The starting design was a 118-residue nanobody directed at UbiE, a C-methyltransferase of ubiquinone and menaquinone biosynthesis. Every structure and binding effect described here was computed, and none was measured.

Target sequence: MASSSELGPASRLYQPYLKAGHRILEIGSSSGTNLSLLTRGIGIDAYGIDPSETAVIKGHIEFPELHLSVGTADQLDFPDGYFDFILFGFCLYLVDRTLLTKTIAEADRCLKDGGHIAITDFRPDVPTTRPYKHFEGLISYKYPYEQIFLAFPHFQLVESRTFSHSEDAYHADPQERVSASVIRKSLQEGYQQL

Starting nanobody: QVKLEESGGGLVQAGGSLRLSCAASGSTISTFKMGWFRQAPGKEREFVADINPSGIITYYADSVKGRFTIYRDNYKNTVYLQMNSLKPEDTAVYYCNAFDRITYEFYWGQGTQVTVSS

Modelled complex:
Amino acid sequence: MASSSELGPASRLYQPYLKAGHRILEIGSSSGTNLSLLTRGIGIDAYGIDPSETAVIKGHIEFPELHLSVGTADQLDFPDGYFDFILFGFCLYLVDRTLLTKTIAEADRCLKDGGHIAITDFRPDVPTTRPYKHFEGLISYKYPYEQIFLAFPHFQLVESRTFSHSEDAYHADPQERVSASVIRKSLQEGYQQL
Amino acid sequence: QVKLEESGGGLVQAGGSLRLSCAASGSTISTFKMGWFRQAPGKEREFVADINPSGIITYYADSVKGRFTIYRDNYKNTVYLQMNSLKPEDTAVYYCNAFDRITYEFYWGQGTQVTVSS
Repeated sequence: MASSSELGPASRLYQPYLKAGHRILEIGSSSGTNLSLLTRGIGIDAYGIDPSETAVIKGHIEFPELHLSVGTADQLDFPDGYFDFILFGFCLYLVDRTLLTKTIAEADRCLKDGGHIAITDFRPDVPTTRPYKHFEGLISYKYPYEQIFLAFPHFQLVESRTFSHSEDAYHADPQERVSASVIRKSLQEGYQQL
Repeated sequence: QVKLEESGGGLVQAGGSLRLSCAASGSTISTFKMGWFRQAPGKEREFVADINPSGIITYYADSVKGRFTIYRDNYKNTVYLQMNSLKPEDTAVYYCNAFDRITYEFYWGQGTQVTVSS
């Protein structure tokens, strides 16, 4: 297993939920560095998707243990109920607003009942939008994305933590505030059986 | 001690087909992620295809998608790469790769040469 000094604060929160023999998907995996560190030595079956072909190609060489593919959050090419854990790693804030509901539906579809969703993303005090400085034409939408899932009774918040993207950056820019949230999917716990 | 042995390489005309096999010994591969990589002379090794333990999830490099098919037969402890519509740029040594998530061990075969003549 990766040491706590190698993991970021969000991954330290998520790692106890990962079990040998389970399957995890990271949406927004880039080349797989975070996914590799998070899953190392656990015996979990690890999958990642990212829209960057360059990052995925690099990841296949650097992290041959991972199942990396090019893909987008709104169209997950996986069977129903395939994953025990789905992580959104700094990606929901860049999803087109017209594709956001499809993104939620695809994650729900791919996640087992009894599984977990984790969300690492920026958490401003109010919903915020701005042009994304690293890609012309892309717009970021910062929002507490766990709340969208929690609108459904079958998603229940397990825990949430707020921290700085960087300790120094946190003090200088409130827009660098990040949250990590863990959400359980349970139809049984979400709806009262009569 | 897991060993991987590739076979099925050779010389083929452009447009032809070959099937590579990677037979494993020393352990069953039912829980292994299996894959194929290739390396042409003077070039870096590149990813070709992989397949998850159950065989349900496969992924292909863009350069081979639609032409190559990876599949596995866990009963025979073997993974295959069916290569169709071969092109001269497919010329390379092809390596079978396995990853055992339980022991966190990687295994590589010795490689098999594929040469596609124009």

Residues are numbered sequentially along each chain, without an antibody numbering scheme.

The nanobody's CDR3 lay across two target loops: R101 met the stretch from G43 to D45, F99 and F106 rested against the loop carrying P64 and E65, and Y104 reached both R40 and E65. K33 of CDR1 hydrogen-bonded to the backbone of target P64. CDR2 covered a patch formed by the target's Y47, F78 and Y82, while framework residues F37 and F47 leaned on the target helix bearing H60 and I61.

Every mutation below was in the binder and was made on the best design up to that point, called the parent sequence.

## Design 1: Y104R

In CDR3, Y104 lay against target R40 and hydrogen-bonded to E65. The bottom line on Y104R was much poorer predicted binding. The variant could not be placed reliably on the target. Arginine might have paired with E65, but it probably lost the ring's packing and brought positive charge too near R40.

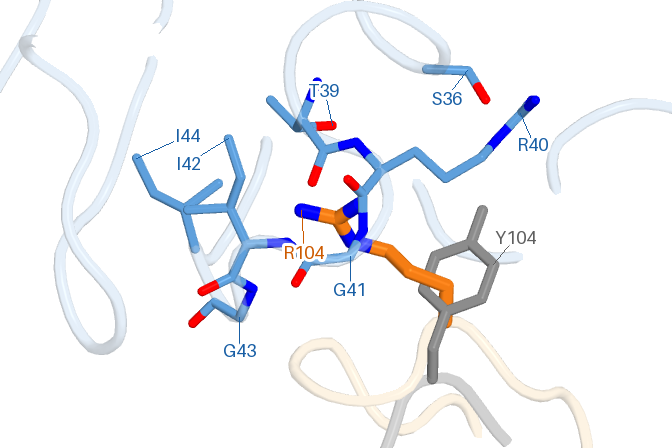
Y104R overlaid on the parent's pose near target R40 and G43, with the old side chain gray, the new one orange and target residues blue. Here and below, any dashes link polar atoms that lie close in one sampled model; the description keeps to bonds found in a majority of the models.

## Design 2: E105K

E105K reversed the charge of a CDR3 residue that had no lasting contact with the target. The computed verdict was an improved binder, and it became the parent sequence. K105 made no stable contact either, so the contacts did not explain the gain. A longer-range attraction to acidic target residues such as E65 was one possibility.

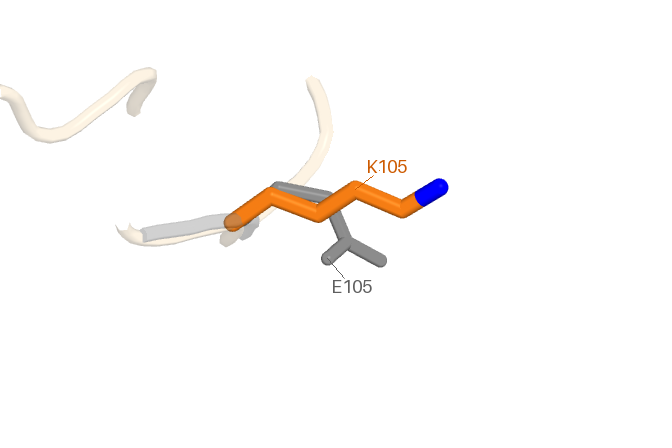
E105K, with no target residue close enough to be drawn.

## Design 3: F106Q

F106, in CDR3, rested on target P64 and E65. The F106Q change sharply decreased the binder's predicted affinity, and no dependable binding position emerged. Aromatic rings stack well on proline, and a flexible, polar glutamine was probably a poor substitute.

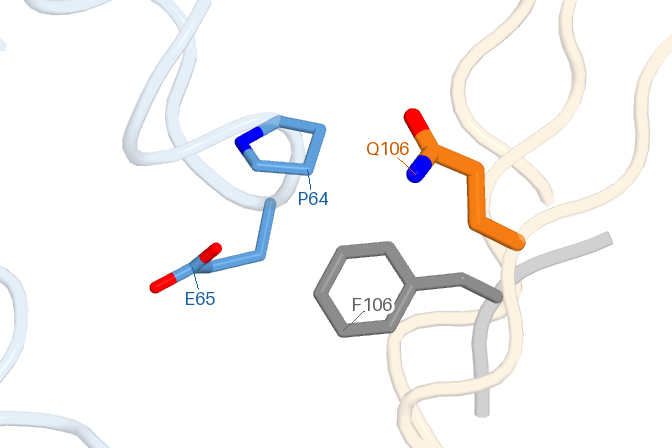
F106Q beside target P64 and E65.

## Design 4: F99M

F99, also in CDR3, lay against target E65. F99M was worth a look because, although chemically conservative, it greatly impaired predicted binding. The model no longer settled on a clear complex. Methionine is hydrophobic too, which suggested that the rigid, flat shape of phenylalanine mattered.

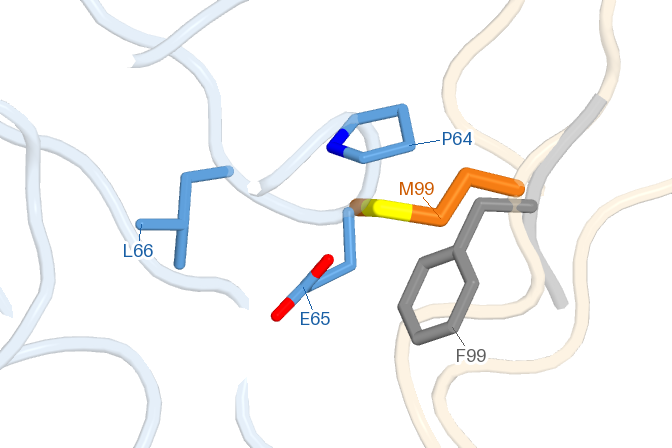
F99M overlaid on the parent's pose near target P64, E65 and L66.

## Design 5: D50I and F106H

D50I replaced a CDR2 aspartate that only grazed target H60, L66 and H67, while F106H altered the ring resting on P64 and E65. Put simply, the pair was predicted to make the binder stick far less tightly. Its placement became uncertain. Either the lost charge at 50 or the more polar ring at 106 could have been responsible, and this design could not separate them.

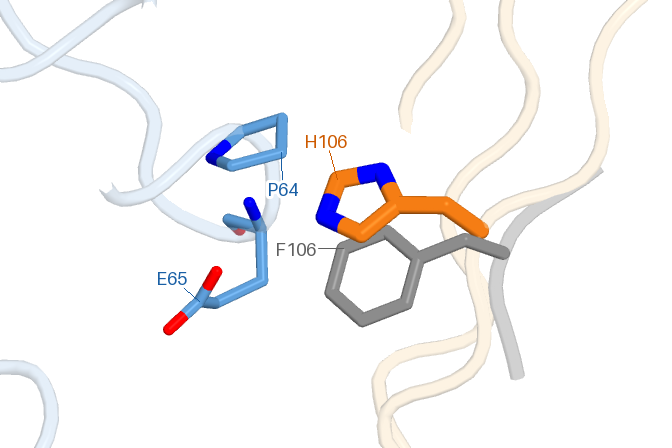
F106H overlaid on the parent's pose beside target P64 and E65.

## Design 6: Y59G

Y59, in CDR2, spanned target V56, H60 and S69. The sequence containing Y59G was predicted to bind about as tightly as the parent sequence, which was retained. G59 had no persistent target contact, so the tyrosine's packing apparently contributed little. A residue can touch several neighbors and still be dispensable.

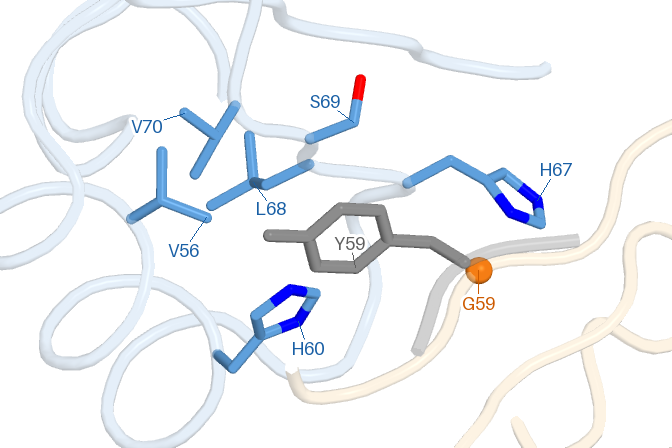
Y59G near target V56, H60 and S69.

## Design 7: N52S

N52, in CDR2, hydrogen-bonded to target Y47 and Y82 and also pressed against Y47. N52S left predicted binding essentially unaffected and was not adopted here. The shorter serine only brushed Y47, H67 and Y82, but binder I56 picked up contacts with target P79 and Y82. That new packing may have offset the lost hydrogen bonds.

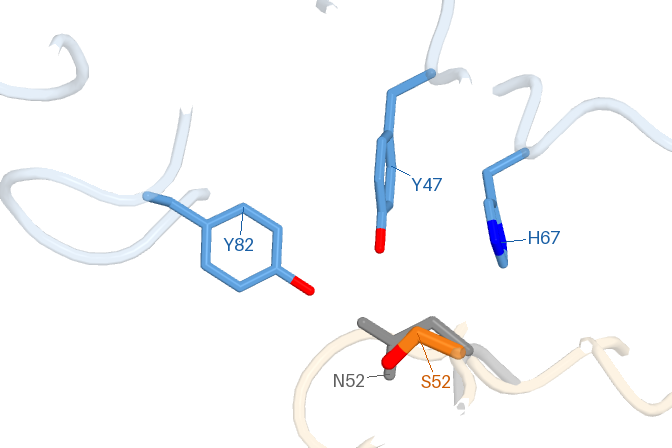
N52S near target Y47, H67 and Y82.

## Design 8: S54D

S54, in CDR2, hydrogen-bonded to target Y82. For the S54D variant, the modelled verdict was a better binder, and it became the parent sequence. D54 kept the bond to Y82 and added a salt bridge to target R23. Binder N52 also gained packing on H67, and I56 on P79. The benefit could have come from a better-seated loop as much as from the charge pair.

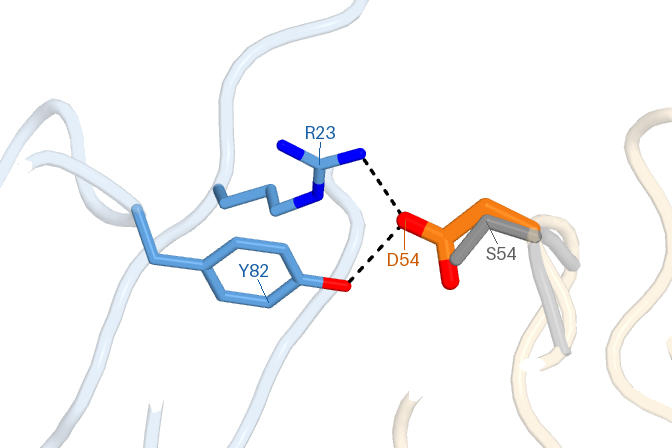
S54D beside target R23 and Y82.

## Design 9: I57H

I57, in CDR2, nestled among target Y47, F78 and Y82. The I57H change caused a large drop in computed affinity, leaving no convincing bound arrangement. This aromatic patch likely needed a nonpolar partner, and histidine's polar, flat ring matched neither the chemistry nor the shape of isoleucine.

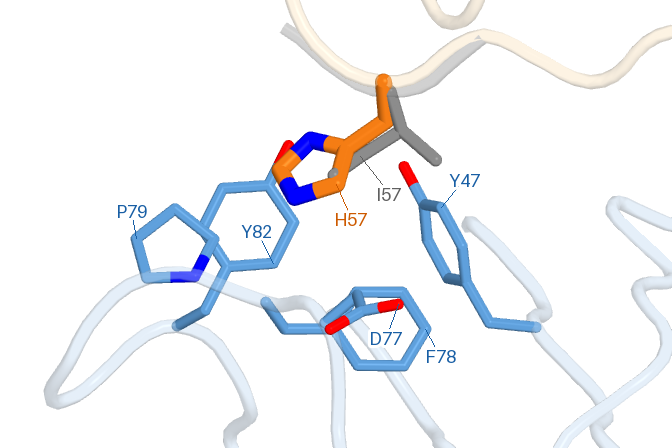
I57H overlaid on the parent's pose among target Y47, F78 and Y82.

## Design 10: D50G

D50G removed the side chain that lightly touched target H60, L66 and H67, this time with no accompanying mutation. It proved instructive, severely weakening predicted binding and leaving the binder's position unresolved. Such faint contacts did not account for so large a loss. The aspartate may have interacted favorably with the nearby target histidines, or supported the binder's own K33.

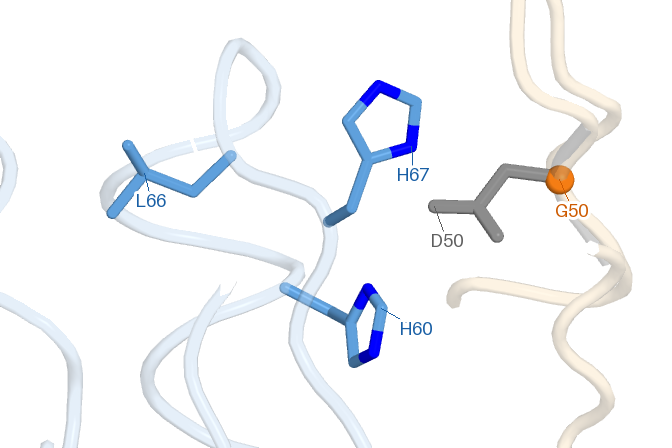
D50G overlaid on the parent's pose near target H60, L66 and H67.

## Design 11: N52S and I102F

N52S returned, now paired with I102F in CDR3. In the parent sequence, N52 hydrogen-bonded to target Y47 and Y82 and lay against Y47 and H67, whereas I102 had no consistent contact. In short, the pair was expected to make the binder hold on more tightly, and both mutations were carried forward.

F102 reached target A20 and G21, small residues that leave room for a ring, and S52 kept only its packing on Y47. Elsewhere, binder P53 met target D45, D54 settled against Y82, and Y59 hydrogen-bonded to the backbone of V70, although R101 lost its hydrogen bond to the G43 backbone. The earlier neutral result for N52S pointed toward F102 as the source of the gain, but I102F was never tested alone and the parent sequence had since changed.

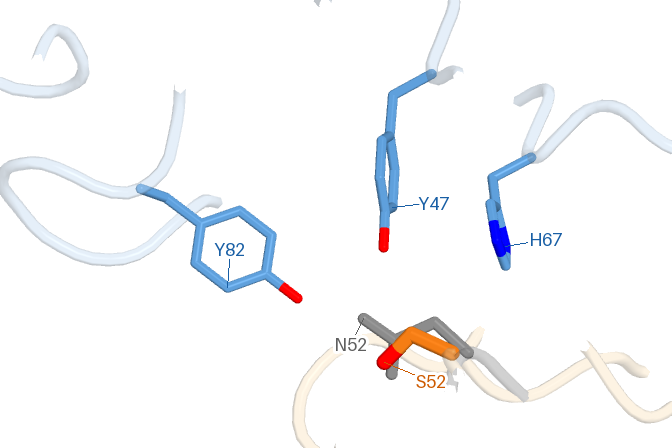
N52S near target Y47, H67 and Y82.

## Design 12: R101P

R101, in CDR3, stretched along target G43, I44 and D45. The sequence containing R101P bound more loosely in the prediction. P101 still touched G43 and formed a backbone-to-backbone hydrogen bond with it, but no longer reached I44 or D45. That bond apparently did not make up for losing a long, positive side chain beside the acidic D45.

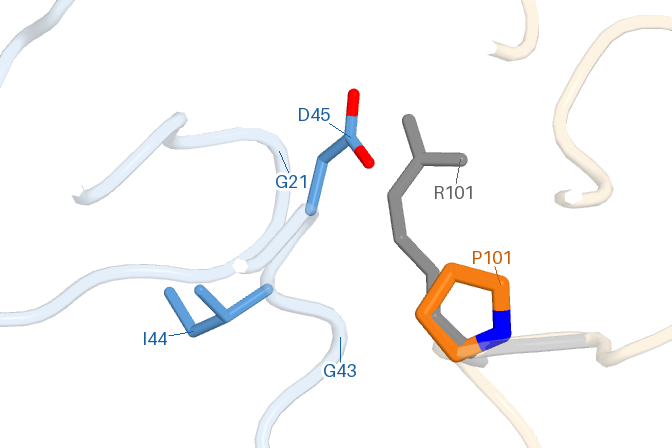
R101P beside target G43, I44 and D45.

## Design 13: Y59D

By now, binder Y59 rested on target H60 and S69 and hydrogen-bonded to the backbone of V70. The upshot of Y59D was far poorer predicted binding, with no well-defined complex. Because glycine had been tolerated in an earlier parent sequence, losing the ring was unlikely to be the whole cause. More plausibly, a negative charge was costly to bury here, or unwelcome near the helix carrying target E53.

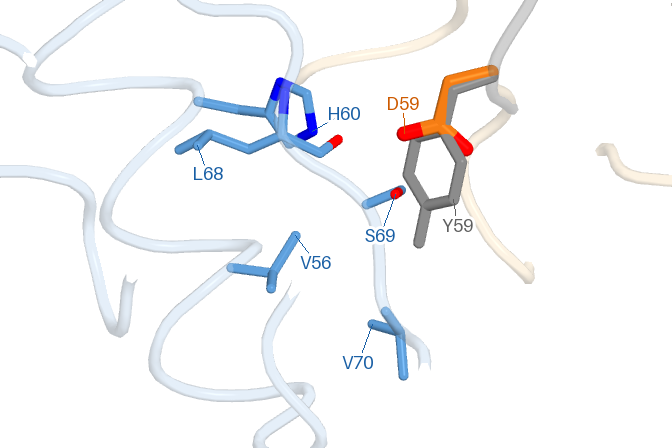
Y59D overlaid on the parent's pose near target H60, S69 and V70.

## Design 14: D54N

D54N removed the charge from the CDR2 residue that paired with target R23 and both hydrogen-bonded to and lay against Y82. The predicted verdict was an equivalent binder, and D54 stayed. N54 kept the hydrogen bond to Y82, while the salt bridge, the packing on Y82 and binder S52's contact with Y47 disappeared. The salt bridge therefore seemed inessential, and a polar side chain of this size may have been enough.

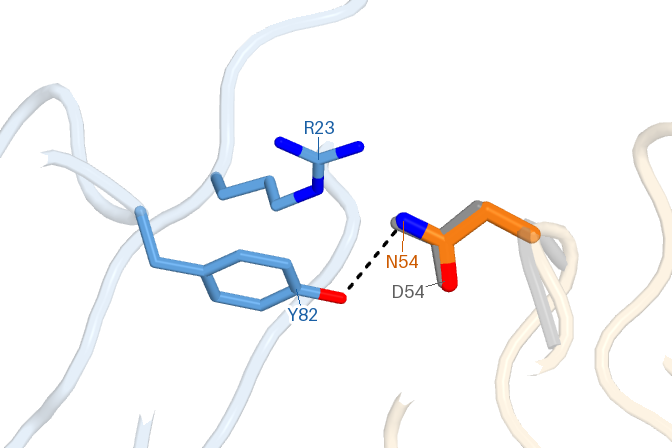
D54N beside target R23 and Y82.

## Design 15: D50K

D50K put a long, positive side chain where the binder's aspartate skimmed target H60, L66 and H67. The change steeply lowered predicted affinity, and no trustworthy docking was found. Lysine may have crowded the site or repelled binder K33. Since glycine had also fared badly, the simplest inference was that the aspartate itself was needed.

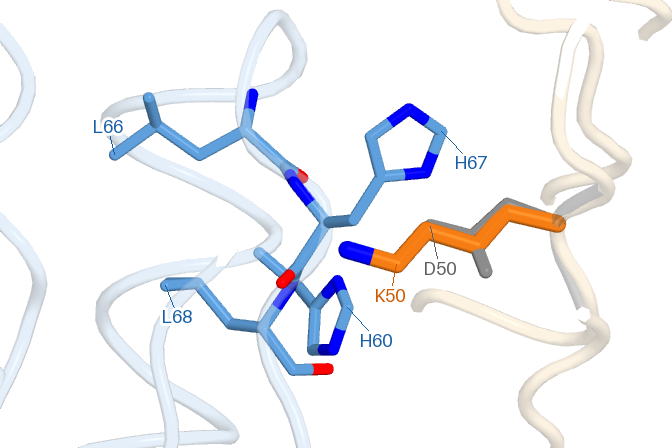
D50K overlaid on the parent's pose near target H60, L66 and H67.

## Design 16: Y59W

Y59W enlarged the CDR2 ring that lay on target H60 and S69 and bonded to the V70 backbone. It was notable for hardly moving predicted binding, and the parent sequence was kept. W59 rested on H60, S69 and V70 without the hydrogen bond. Together with the glycine and aspartate results, this suggested a site tolerant of size but sensitive to negative charge.

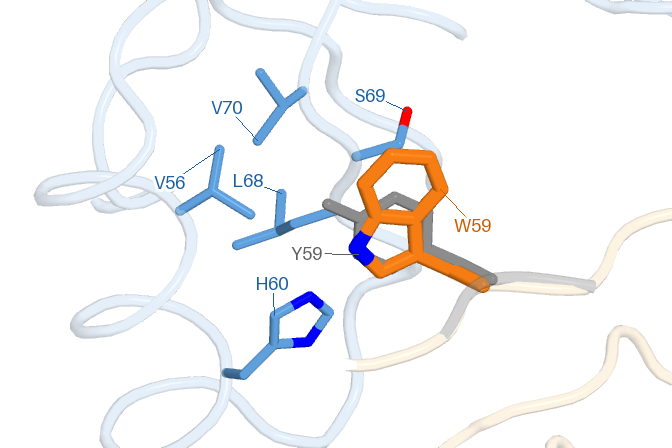
Y59W near target H60, S69 and V70.

## What the predictions favored

The best sequence was design 11, carrying N52S, S54D, I102F and E105K. Its interface was modelled with confidence, and it was predicted to bind far better than the starting design.

Final nanobody: QVKLEESGGGLVQAGGSLRLSCAASGSTISTFKMGWFRQAPGKEREFVADISPDGIITYYADSVKGRFTIYRDNYKNTVYLQMNSLKPEDTAVYYCNAFDRFTYKFYWGQGTQVTVSS

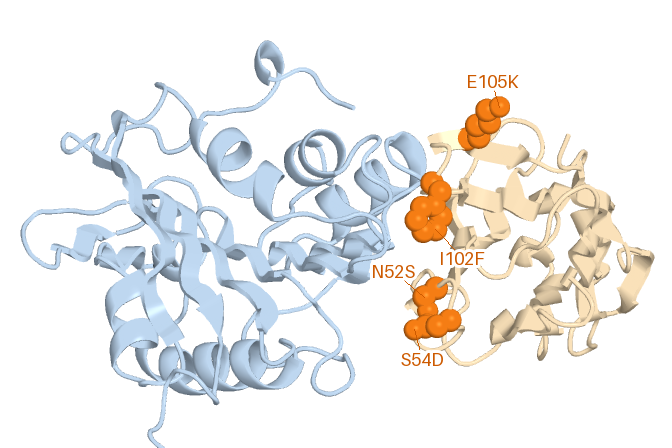
The whole final complex, with the target pale blue, the binder pale orange and side chains that differ from the start as orange spheres.

Against the target's R40, P64 and E65, the predictions favored aromatic residues in CDR3: F99, Y104 and F106. They also favored a long, basic residue at 101 beside target D45, and lysine over glutamate at 105. A ring at 102, reaching target A20 and G21, was promising, though its effect was not isolated. Binder K33, F37 and F47 kept their contacts but were never varied.

In CDR2, the predictions favored hydrophobic I57 against the target's Y47, F78 and Y82, aspartate or asparagine at 54 to hydrogen-bond with Y82, and aspartate at 50 despite its faint contacts. Position 52 accepted asparagine or serine, and 59 accepted glycine, tyrosine or tryptophan. The changes they argued against were removing the CDR3 rings, placing proline at 101, making 57 polar, putting an acid at 59 and replacing D50.